# Reading a Nanobody–CutA Interface, Substitution by Substitution

A tryptophan near the end of the chain is the most distinctive residue at this site on CutA, a divalent-cation tolerance protein from Thermoplasmata. It lies in a loop, with other loops and charged helices completing the surface. The binder is a 115-residue nanobody, numbered sequentially rather than by an antibody scheme. Every structure and binding change here is computed, and none has been measured.

Target: MGHIIVLCTGSEGEATRIAKTLVEEHFVACANVIDAESFFWWNGHVQEEKEKLLIMKTREDVWDNLRDRIKELHSYELPEIIAVPVKYGLEDYLRWIEDMVGEKWKS

Starting nanobody: QVQLVESGGALVQPGGSLRLSCAASGFTVRDAYTRWYRQAPGKEREWVAGMLKYTGSTSYEDSVKGRFTISRDDARNTVYLQMNSLKPEDTAVYYCNVLDGSTYWGQGTQVTVSS

Here is the predicted structure of the unmutated complex.
Amino acid sequence: MGHIIVLCTGSEGEATRIAKTLVEEHFVACANVIDAESFFWWNGHVQEEKEKLLIMKTREDVWDNLRDRIKELHSYELPEIIAVPVKYGLEDYLRWIEDMVGEKWKS
Amino acid sequence: QVQLVESGGALVQPGGSLRLSCAASGFTVRDAYTRWYRQAPGKEREWVAGMLKYTGSTSYEDSVKGRFTISRDDARNTVYLQMNSLKPEDTAVYYCNVLDGSTYWGQGTQVTVSS
């Protein structure tokens, strides 16, 4: 069973709403929301934005669904949504992630 | 030409069971994130259950967990919501919903649980 950390940025109110929704709907086990200052190229200029960074923990096999749900919830035209694999984790914590994310459907 | 047609809504007694169906056309239910929502009179629409595309992993709102089961029949391109141990507070219009590139809603089916 693979696990991932998913990173996503948003405005304060939006980040909170997305974090709560994804946990409530069992897409992710945990969502941390922290302050971020973002610098990036957009429309030919370097932008400077104060926003929030969501750090989410979930199973790797829900990535496609999670990406699509975040896009549905997010107002940005091109939201930052990237994932990194969890190489190591406390075994009981990883099991907790599996328990909190939706149950696998069995025929 | 995505269409979702719910059916199976009825009047049932508390403790009863009901199975809702959502027949889909214009897309393959296996390839979409499928959901059930409900809206009680005077309340906002709330998420009830979801089934992930491909894996079919399921999740439920706390008040229905253990009583409701979302499922799908890929051959019939249909999503179901089996509702057991129904309570008066489950009274609502139930909507089928899918996320498949875009978000699509069915017309809803009325479930009434009344003693």

Each round makes substitutions in the nanobody and compares the result with the current lead, initially the starting design.

## Round 1: Lys53→Arg, Ser57→Pro

Q: In CDR2, Lys53 contacts the target's Asp64 and Asn65 and forms a salt bridge with Asp68; Ser57 hydrogen-bonds to the target's Arg59. Do Lys53→Arg and Ser57→Pro tighten or loosen binding?

A: They loosen it greatly, by the look of the prediction. No reliable pose emerges. Arginine keeps the charge, but proline lacks serine's hydroxyl and constrains the loop; either could be responsible.

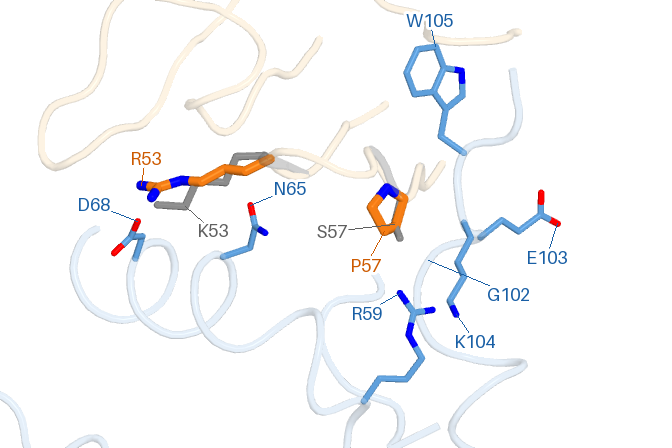
Lys53→Arg and Ser57→Pro overlaid on the lead's pose near target Arg59, Asn65 and Asp68, with old side chains gray, new ones orange and target residues blue. These views use one predicted model apiece and draw its polar contacts as dashes; the text counts only contacts that most of the models share.

## Round 2: Arg35→Tyr, Thr58→Trp

Q: Arg35 in CDR1 pairs with the target's Glu72, while Thr58 in CDR2 bonds backbone to backbone with target Glu103. Would Arg35→Tyr and Thr58→Trp leave binding unaffected?

A: No, predicted binding drops sharply. The complex cannot be placed with confidence. Tyrosine forfeits the salt bridge, and tryptophan may crowd the backbone pairing.

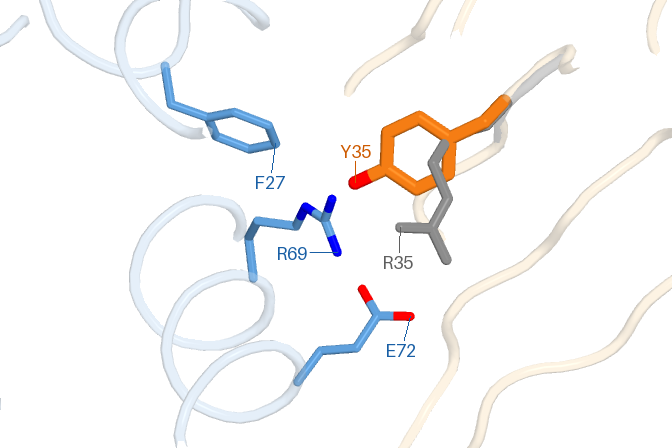
Arg35→Tyr overlaid on the lead's pose near target Phe27, Arg69 and Glu72.

## Round 3: Leu99→Ile, Thr103→Ser

Q: In CDR3, Leu99 rests against the target's Asp68 and Glu72, and Thr103 hydrogen-bonds to that glutamate. Do Leu99→Ile and Thr103→Ser damage the interface?

A: Yes, modelled binding suffers badly. The pose becomes uncertain. Both substitutions are conservative, but isoleucine branches nearer the backbone and may fit the target helix poorly.

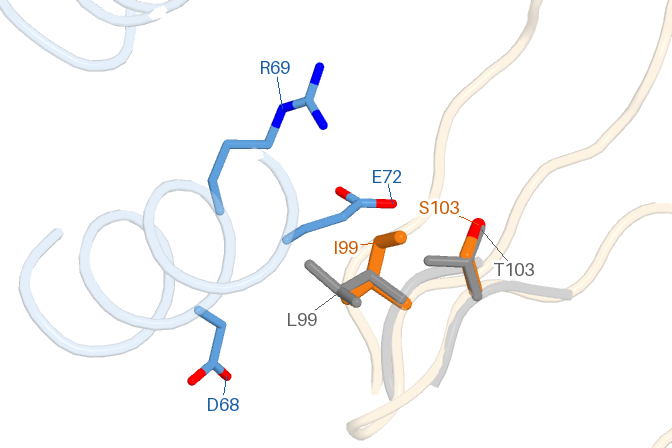
Leu99→Ile and Thr103→Ser overlaid on the lead's pose near target Asp68, Arg69 and Glu72.

## Round 4: Ser57→Tyr, Leu99→Lys

Q: Ser57 bonds to target Arg59, and Leu99 lies against target Asp68 and Glu72. Do Ser57→Tyr and Leu99→Lys make the nanobody bind better?

A: No, it is predicted to bind far worse. There is no dependable pose to inspect. Lysine might seem suited to acidic neighbours, but the target's Arg69 is also nearby, and leucine's shape may matter more than charge.

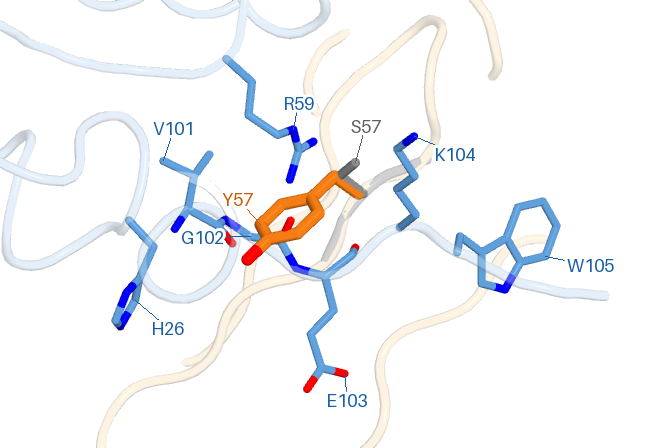
Ser57→Tyr overlaid on the lead's pose near target Arg59, Glu103 and Lys104.

## Round 5: Ser57→Glu, Leu99→Gln

Q: Ser57 again starts beside target Arg59, and Leu99 beside target Asp68 and Glu72. With Ser57→Glu and Leu99→Gln, is binding tighter or looser?

A: Much looser, as computed. No convincing arrangement appears. Glutamate could in principle pair with the arginine, while polar glutamine may be a poor stand-in for leucine's packing.

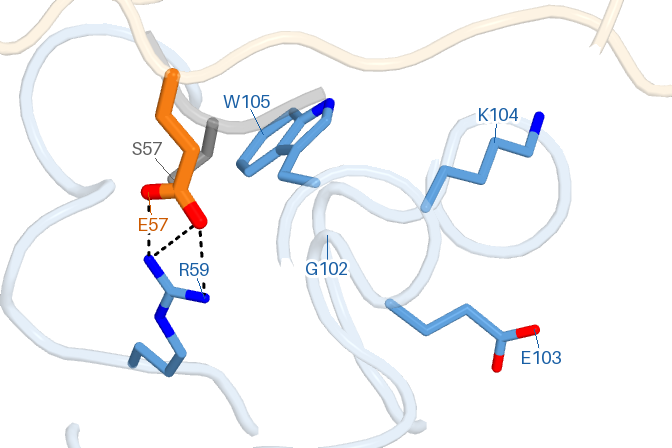
Ser57→Glu near target Arg59, Glu103 and Lys104.

## Round 6: Leu99→Ala

Q: Is it true that Leu99→Ala, which shortens the side chain touching target Asp68 and Glu72, leaves binding unaffected?

A: No, expected binding falls steeply. This substitution alone leaves the pose unresolved, suggesting that leucine's nonpolar bulk matters even against charged residues, whose side chains also offer carbon surface.

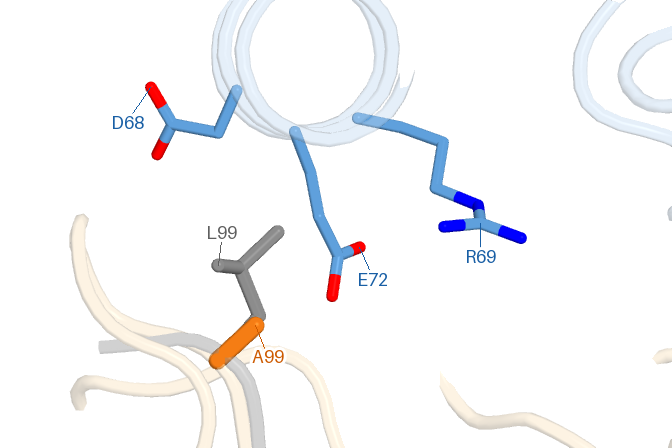
Leu99→Ala overlaid on the lead's pose near target Asp68, Arg69 and Glu72.

## Round 7: Tyr33→Trp, Leu99→Asp

Q: Tyr33 in CDR1 leans on the target's Phe27, and Leu99 on target Asp68 and Glu72. Do Tyr33→Trp and Leu99→Asp harm the interface?

A: Yes, severely, according to the prediction. No trustworthy pose results. Aspartate would bring negative charge to two acidic residues, which may be explanation enough; tryptophan's own effect is unknown.

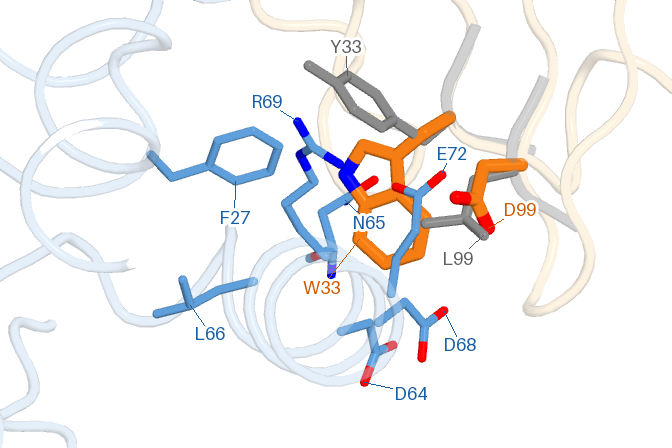
Tyr33→Trp and Leu99→Asp overlaid on the lead's pose near target Phe27, Asp68 and Glu72.

## Round 8: Leu52→Phe

Q: Leu52 in CDR2 nestles against the target's Phe27, Val62 and Asn65. Does Leu52→Phe improve binding?

A: Yes, predicted binding rises greatly, and this becomes the current lead. Phenylalanine touches the same residues, and the nanobody's Leu99 now also reaches target Arg69. The larger, flat ring probably fills this partly hydrophobic patch more completely.

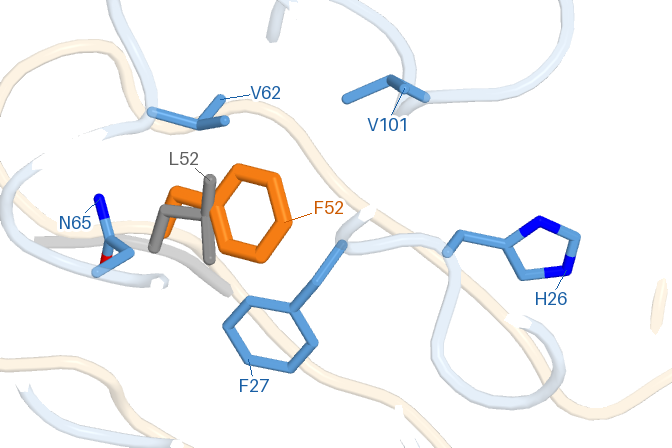
Leu52→Phe near target Phe27, Val62 and Asn65.

## Round 9: Phe52→Ala, Thr103→Arg

Q: Phe52 covers target Phe27, Val62 and Asn65, while Thr103 bonds to target Glu72. Do Phe52→Ala and Thr103→Arg tighten or loosen binding?

A: They loosen it drastically in the model. The docking becomes unreliable. Losing the ring probably leaves a gap that arginine, despite a charge suited to glutamate, cannot offset.

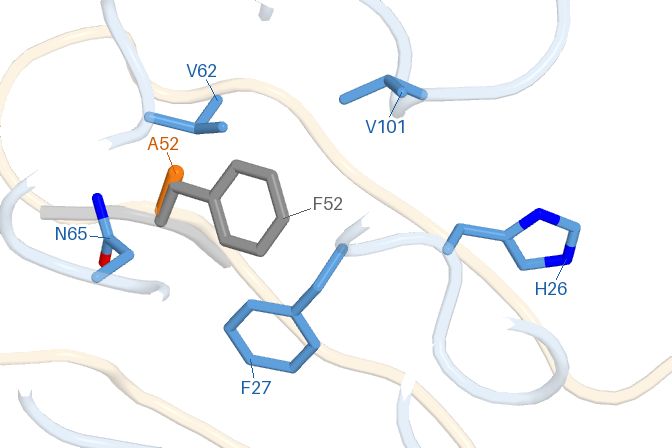
Phe52→Ala overlaid on the lead's pose near target Phe27, Val62 and Asn65.

## Round 10: Phe52→Leu, Ser57→Tyr

Q: Phe52 sits on the patch around target Phe27, and Ser57 bonds to target Arg59. Would Phe52→Leu and Ser57→Tyr leave binding unchanged?

A: No, computed binding drops. Leucine keeps the ring's partners, while tyrosine touches target Arg59, Asp61, Glu103 and Lys104, hydrogen-bonding to Asp61. The nanobody's Leu99 loses target Arg69, and its Thr55 loses Asp61. Tyrosine's new contacts apparently cannot make up for the smaller residue at 52.

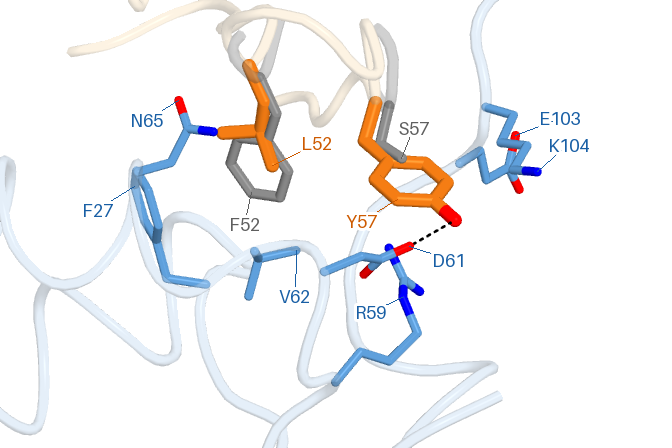
Phe52→Leu and Ser57→Tyr near target Phe27, Arg59, Asp61 and Val62.

## Round 11: Ser59→Asn

Q: The nanobody's Ser59, in CDR2, hydrogen-bonds to the backbone of target Glu25 and touches His26. Does Ser59→Asn damage the interface?

A: No, predicted binding holds about level, and the current lead stays. Asparagine keeps the His26 contact but loses the hydrogen bond, and a backbone bond between the nanobody's Gly56 and target Trp105 disappears. Neither bond seems essential here.

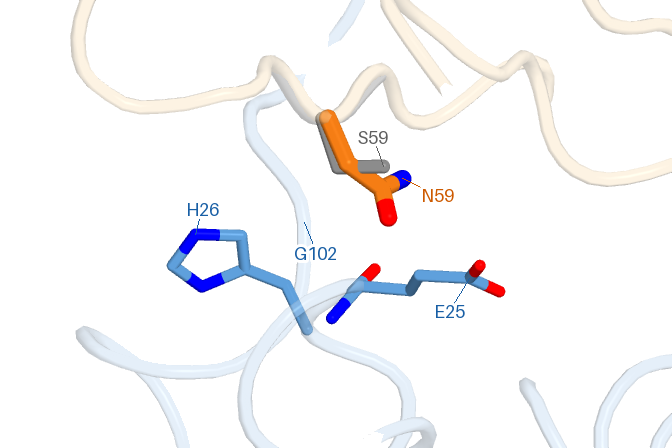
Ser59→Asn near target Glu25 and His26.

## Round 12: Phe52→Ser, Lys53→Tyr

Q: Phe52 meets target Phe27, Val62 and Asn65, and Lys53 pairs with target Asp68. Do Phe52→Ser and Lys53→Tyr strengthen binding?

A: No, binding is expected to be far weaker. The model settles on no firm pose. The pair removes both a nonpolar ring and a salt bridge, and either loss could matter.

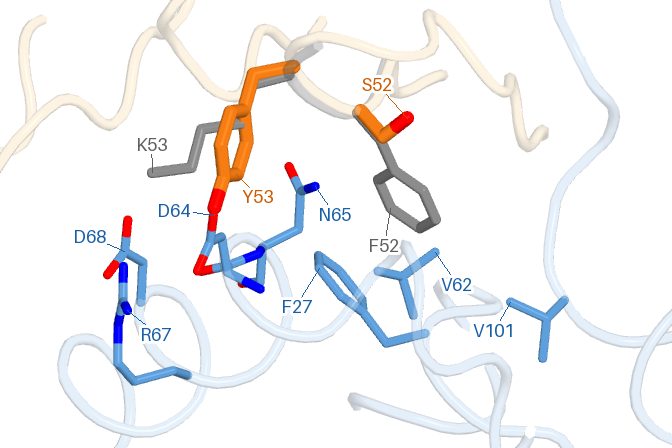
Phe52→Ser and Lys53→Tyr overlaid on the lead's pose near target Phe27, Asn65 and Asp68.

## Round 13: Ser57→Met, Thr103→Ser

Q: Ser57 and Thr103 hydrogen-bond to the target's Arg59 and Glu72, respectively. With Ser57→Met and Thr103→Ser, is binding tightened or loosened?

A: Tightened, by the look of the prediction, and both enter the current lead. Methionine lies along target Arg59, Gly102 and Glu103, while serine only grazes Glu72. The nanobody's Gly56 loses its backbone bond to target Trp105, and its Asp100 approaches the like-charged target Asp68. Methionine's flexible packing plausibly outweighs these costs, though neither substitution is tested alone.

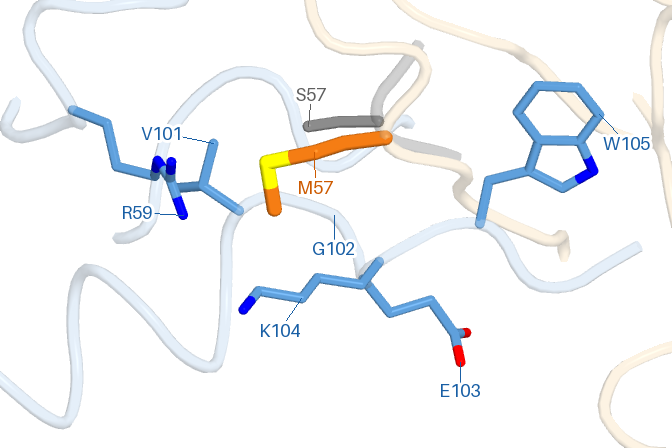
Ser57→Met near target Arg59, Gly102 and Glu103.

## Round 14: Phe52→Leu

Q: Phe52 contacts target Phe27, Val62 and Asn65. Is it true that Phe52→Leu, by itself, leaves binding unaffected?

A: No, modelled binding drops heavily. Leucine reaches the same residues, but the nanobody's Leu99 again loses target Arg69, and its Asp100 moves away from target Asp68. As in round 8, the closeness of fit seems to count for more than the list of neighbours.

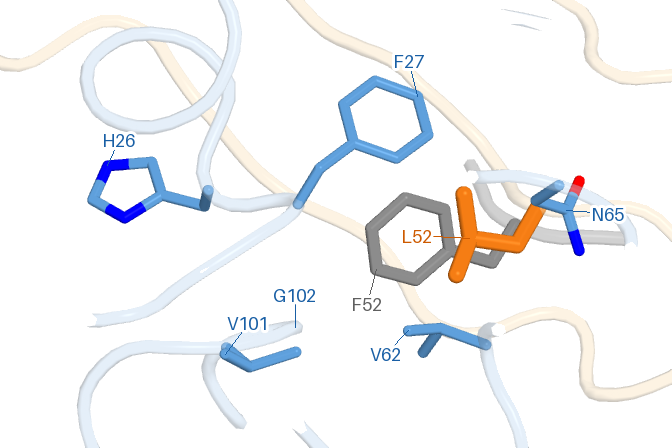
Phe52→Leu near target Phe27, Val62 and Asn65.

## Round 15: Gly56→Asp, Thr58→Gly

Q: Gly56 in CDR2 just brushes target Trp105. Thr58 leans on that tryptophan and hydrogen-bonds to the backbone of target Glu103. Do Gly56→Asp and Thr58→Gly damage the interface?

A: No, predicted binding benefits, and both join the current lead. Asp56 pairs backbone to backbone with target Trp105 and makes a further bond to it through its own backbone. Gly58 retains the backbone pairing with target Glu103. The nanobody's Tyr54 gains contact with target Asp64, and its Asp100 leaves target Asp68. Removing threonine's side chain may let the backbones settle together, but the credit belongs to the pair.

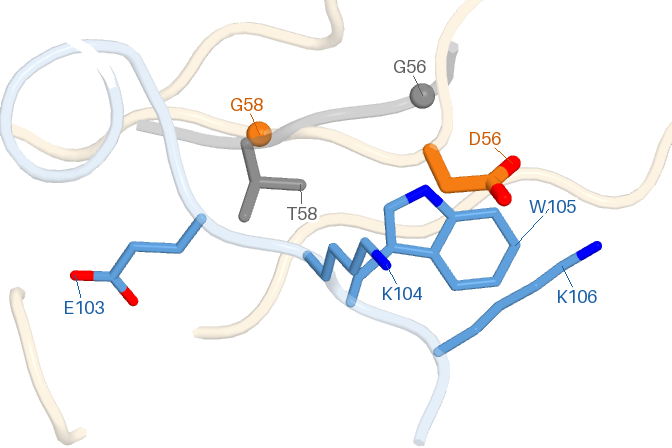
Gly56→Asp and Thr58→Gly near target Glu103, Lys104 and Trp105.

## Round 16: Tyr33→Val, Lys53→Ser

Q: Tyr33 touches target Phe27, and Lys53 spans target Asp64, Asn65 and Asp68. Do Tyr33→Val and Lys53→Ser give better binding?

A: No, computed binding is much worse. No credible pose is found. Both side chains shrink, presumably giving up aromatic packing and a salt bridge together.

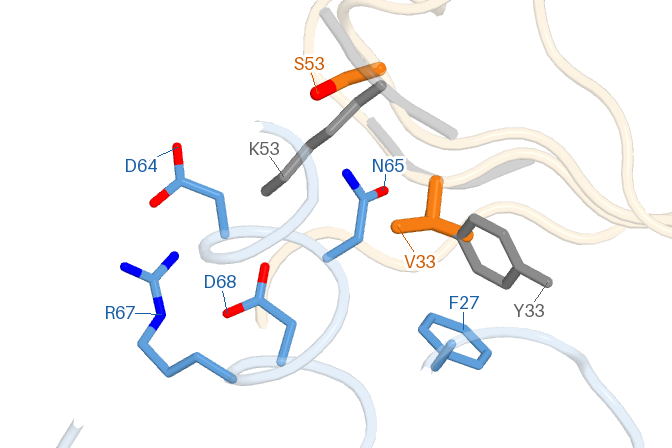
Tyr33→Val and Lys53→Ser overlaid on the lead's pose near target Phe27, Asn65 and Asp68.

## Round 17: Arg35→Lys, Gly58→His

Q: Arg35 forms a salt bridge with target Glu72, and Gly58 pairs with the backbone of target Glu103. Do Arg35→Lys and Gly58→His tighten or loosen binding?

A: They loosen it greatly, as modelled. Both interactions survive, and histidine presses on target Glu103 and Trp105. The nanobody's Tyr37 and Ser103 even gain hydrogen bonds to target Arg69 and Glu72, respectively. However, Asp56 loses its further bond to Trp105. Histidine may disturb the loop, though the contacts hardly explain so large a drop.

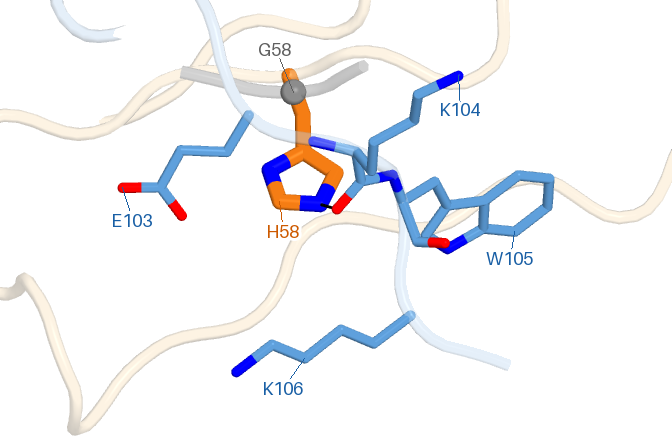
Gly58→His near target Glu103, Lys104 and Trp105.

## Round 18: Gly58→Thr, Ser103→Phe

Q: Gly58 bonds to the backbone of target Glu103, while the nanobody's Ser103 grazes target Glu72. Would Gly58→Thr and Ser103→Phe leave binding unaffected?

A: No, expected binding falls a long way. Threonine regains its earlier contacts and phenylalanine meets target Glu72, but Asp56 again loses its further bond to target Trp105. A side chain at 58 may interfere with that bond, although phenylalanine could share the blame.

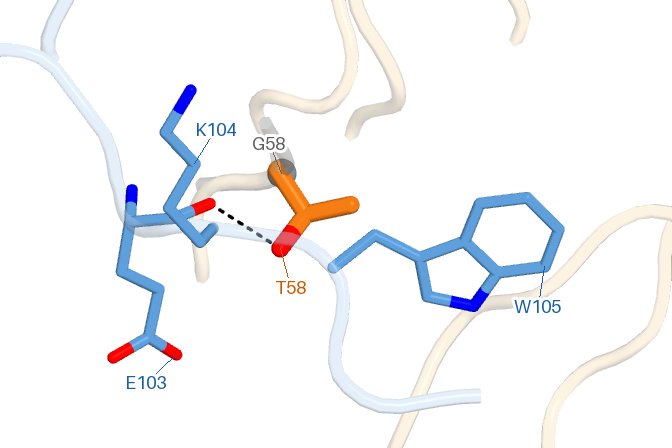
Gly58→Thr near target Glu103, Lys104 and Trp105.

## Round 19: Ser103→Asp

Q: The nanobody's Ser103 makes only slight contact with target Glu72. Does Ser103→Asp damage the interface?

A: No, binding is predicted to stay about the same, and the current lead stands. Aspartate makes no lasting contact with the target, probably avoiding a clash of charges at the edge of the site.

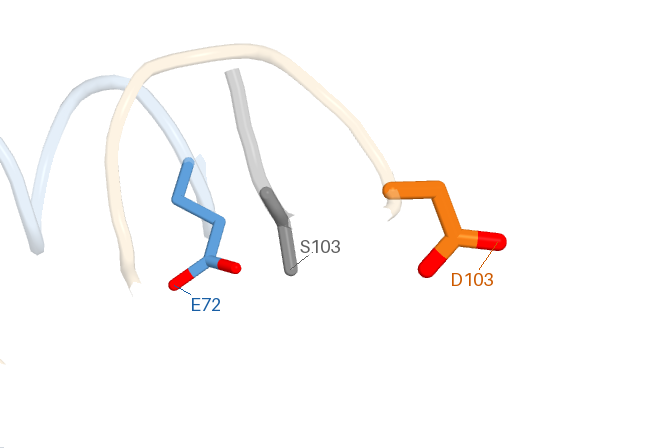
Ser103→Asp near target Glu72.

## The final design

The best design is the one from round 15, carrying Leu52→Phe, Gly56→Asp, Ser57→Met, Thr58→Gly and Thr103→Ser. It is predicted to bind far better than the start, with a confidently modelled interface.

Final nanobody: QVQLVESGGALVQPGGSLRLSCAASGFTVRDAYTRWYRQAPGKEREWVAGMFKYTDMGSYEDSVKGRFTISRDDARNTVYLQMNSLKPEDTAVYYCNVLDGSSYWGQGTQVTVSS

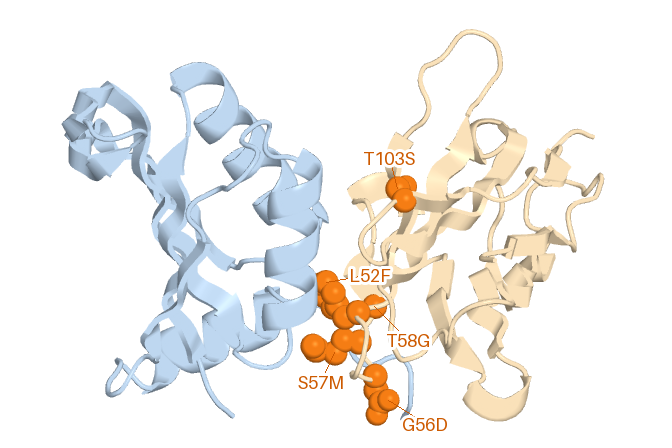
The final complex, with the target pale blue, the nanobody pale orange and side chains that differ from the start as orange spheres.

## What this target wants from a binder

The predictions favor an aromatic ring at nanobody position 52, against the target's Phe27, Val62 and Asn65. Leucine there is predicted to bind much more weakly than phenylalanine. They also favor Leu99 against the helix bearing target Asp68, Arg69 and Glu72. Every variant replacing it fares far worse, although only alanine is tested alone.

Along the target loop from Glu103 to Trp105, the predictions favor backbone pairing through Asp56 and Gly58, with a flexible, nonpolar Met57 between them. This evidence comes from paired substitutions, as does the case for keeping Tyr33 on target Phe27 and the positive Lys53 and Arg35 opposite target Asp68 and Glu72.

Nanobody position 59 tolerates asparagine, and position 103 tolerates aspartate. The things to avoid, on these predictions, are shrinking the side chains at 52 or 99, placing polar or charged residues at 99, and adding bulk at 58 beside Asp56.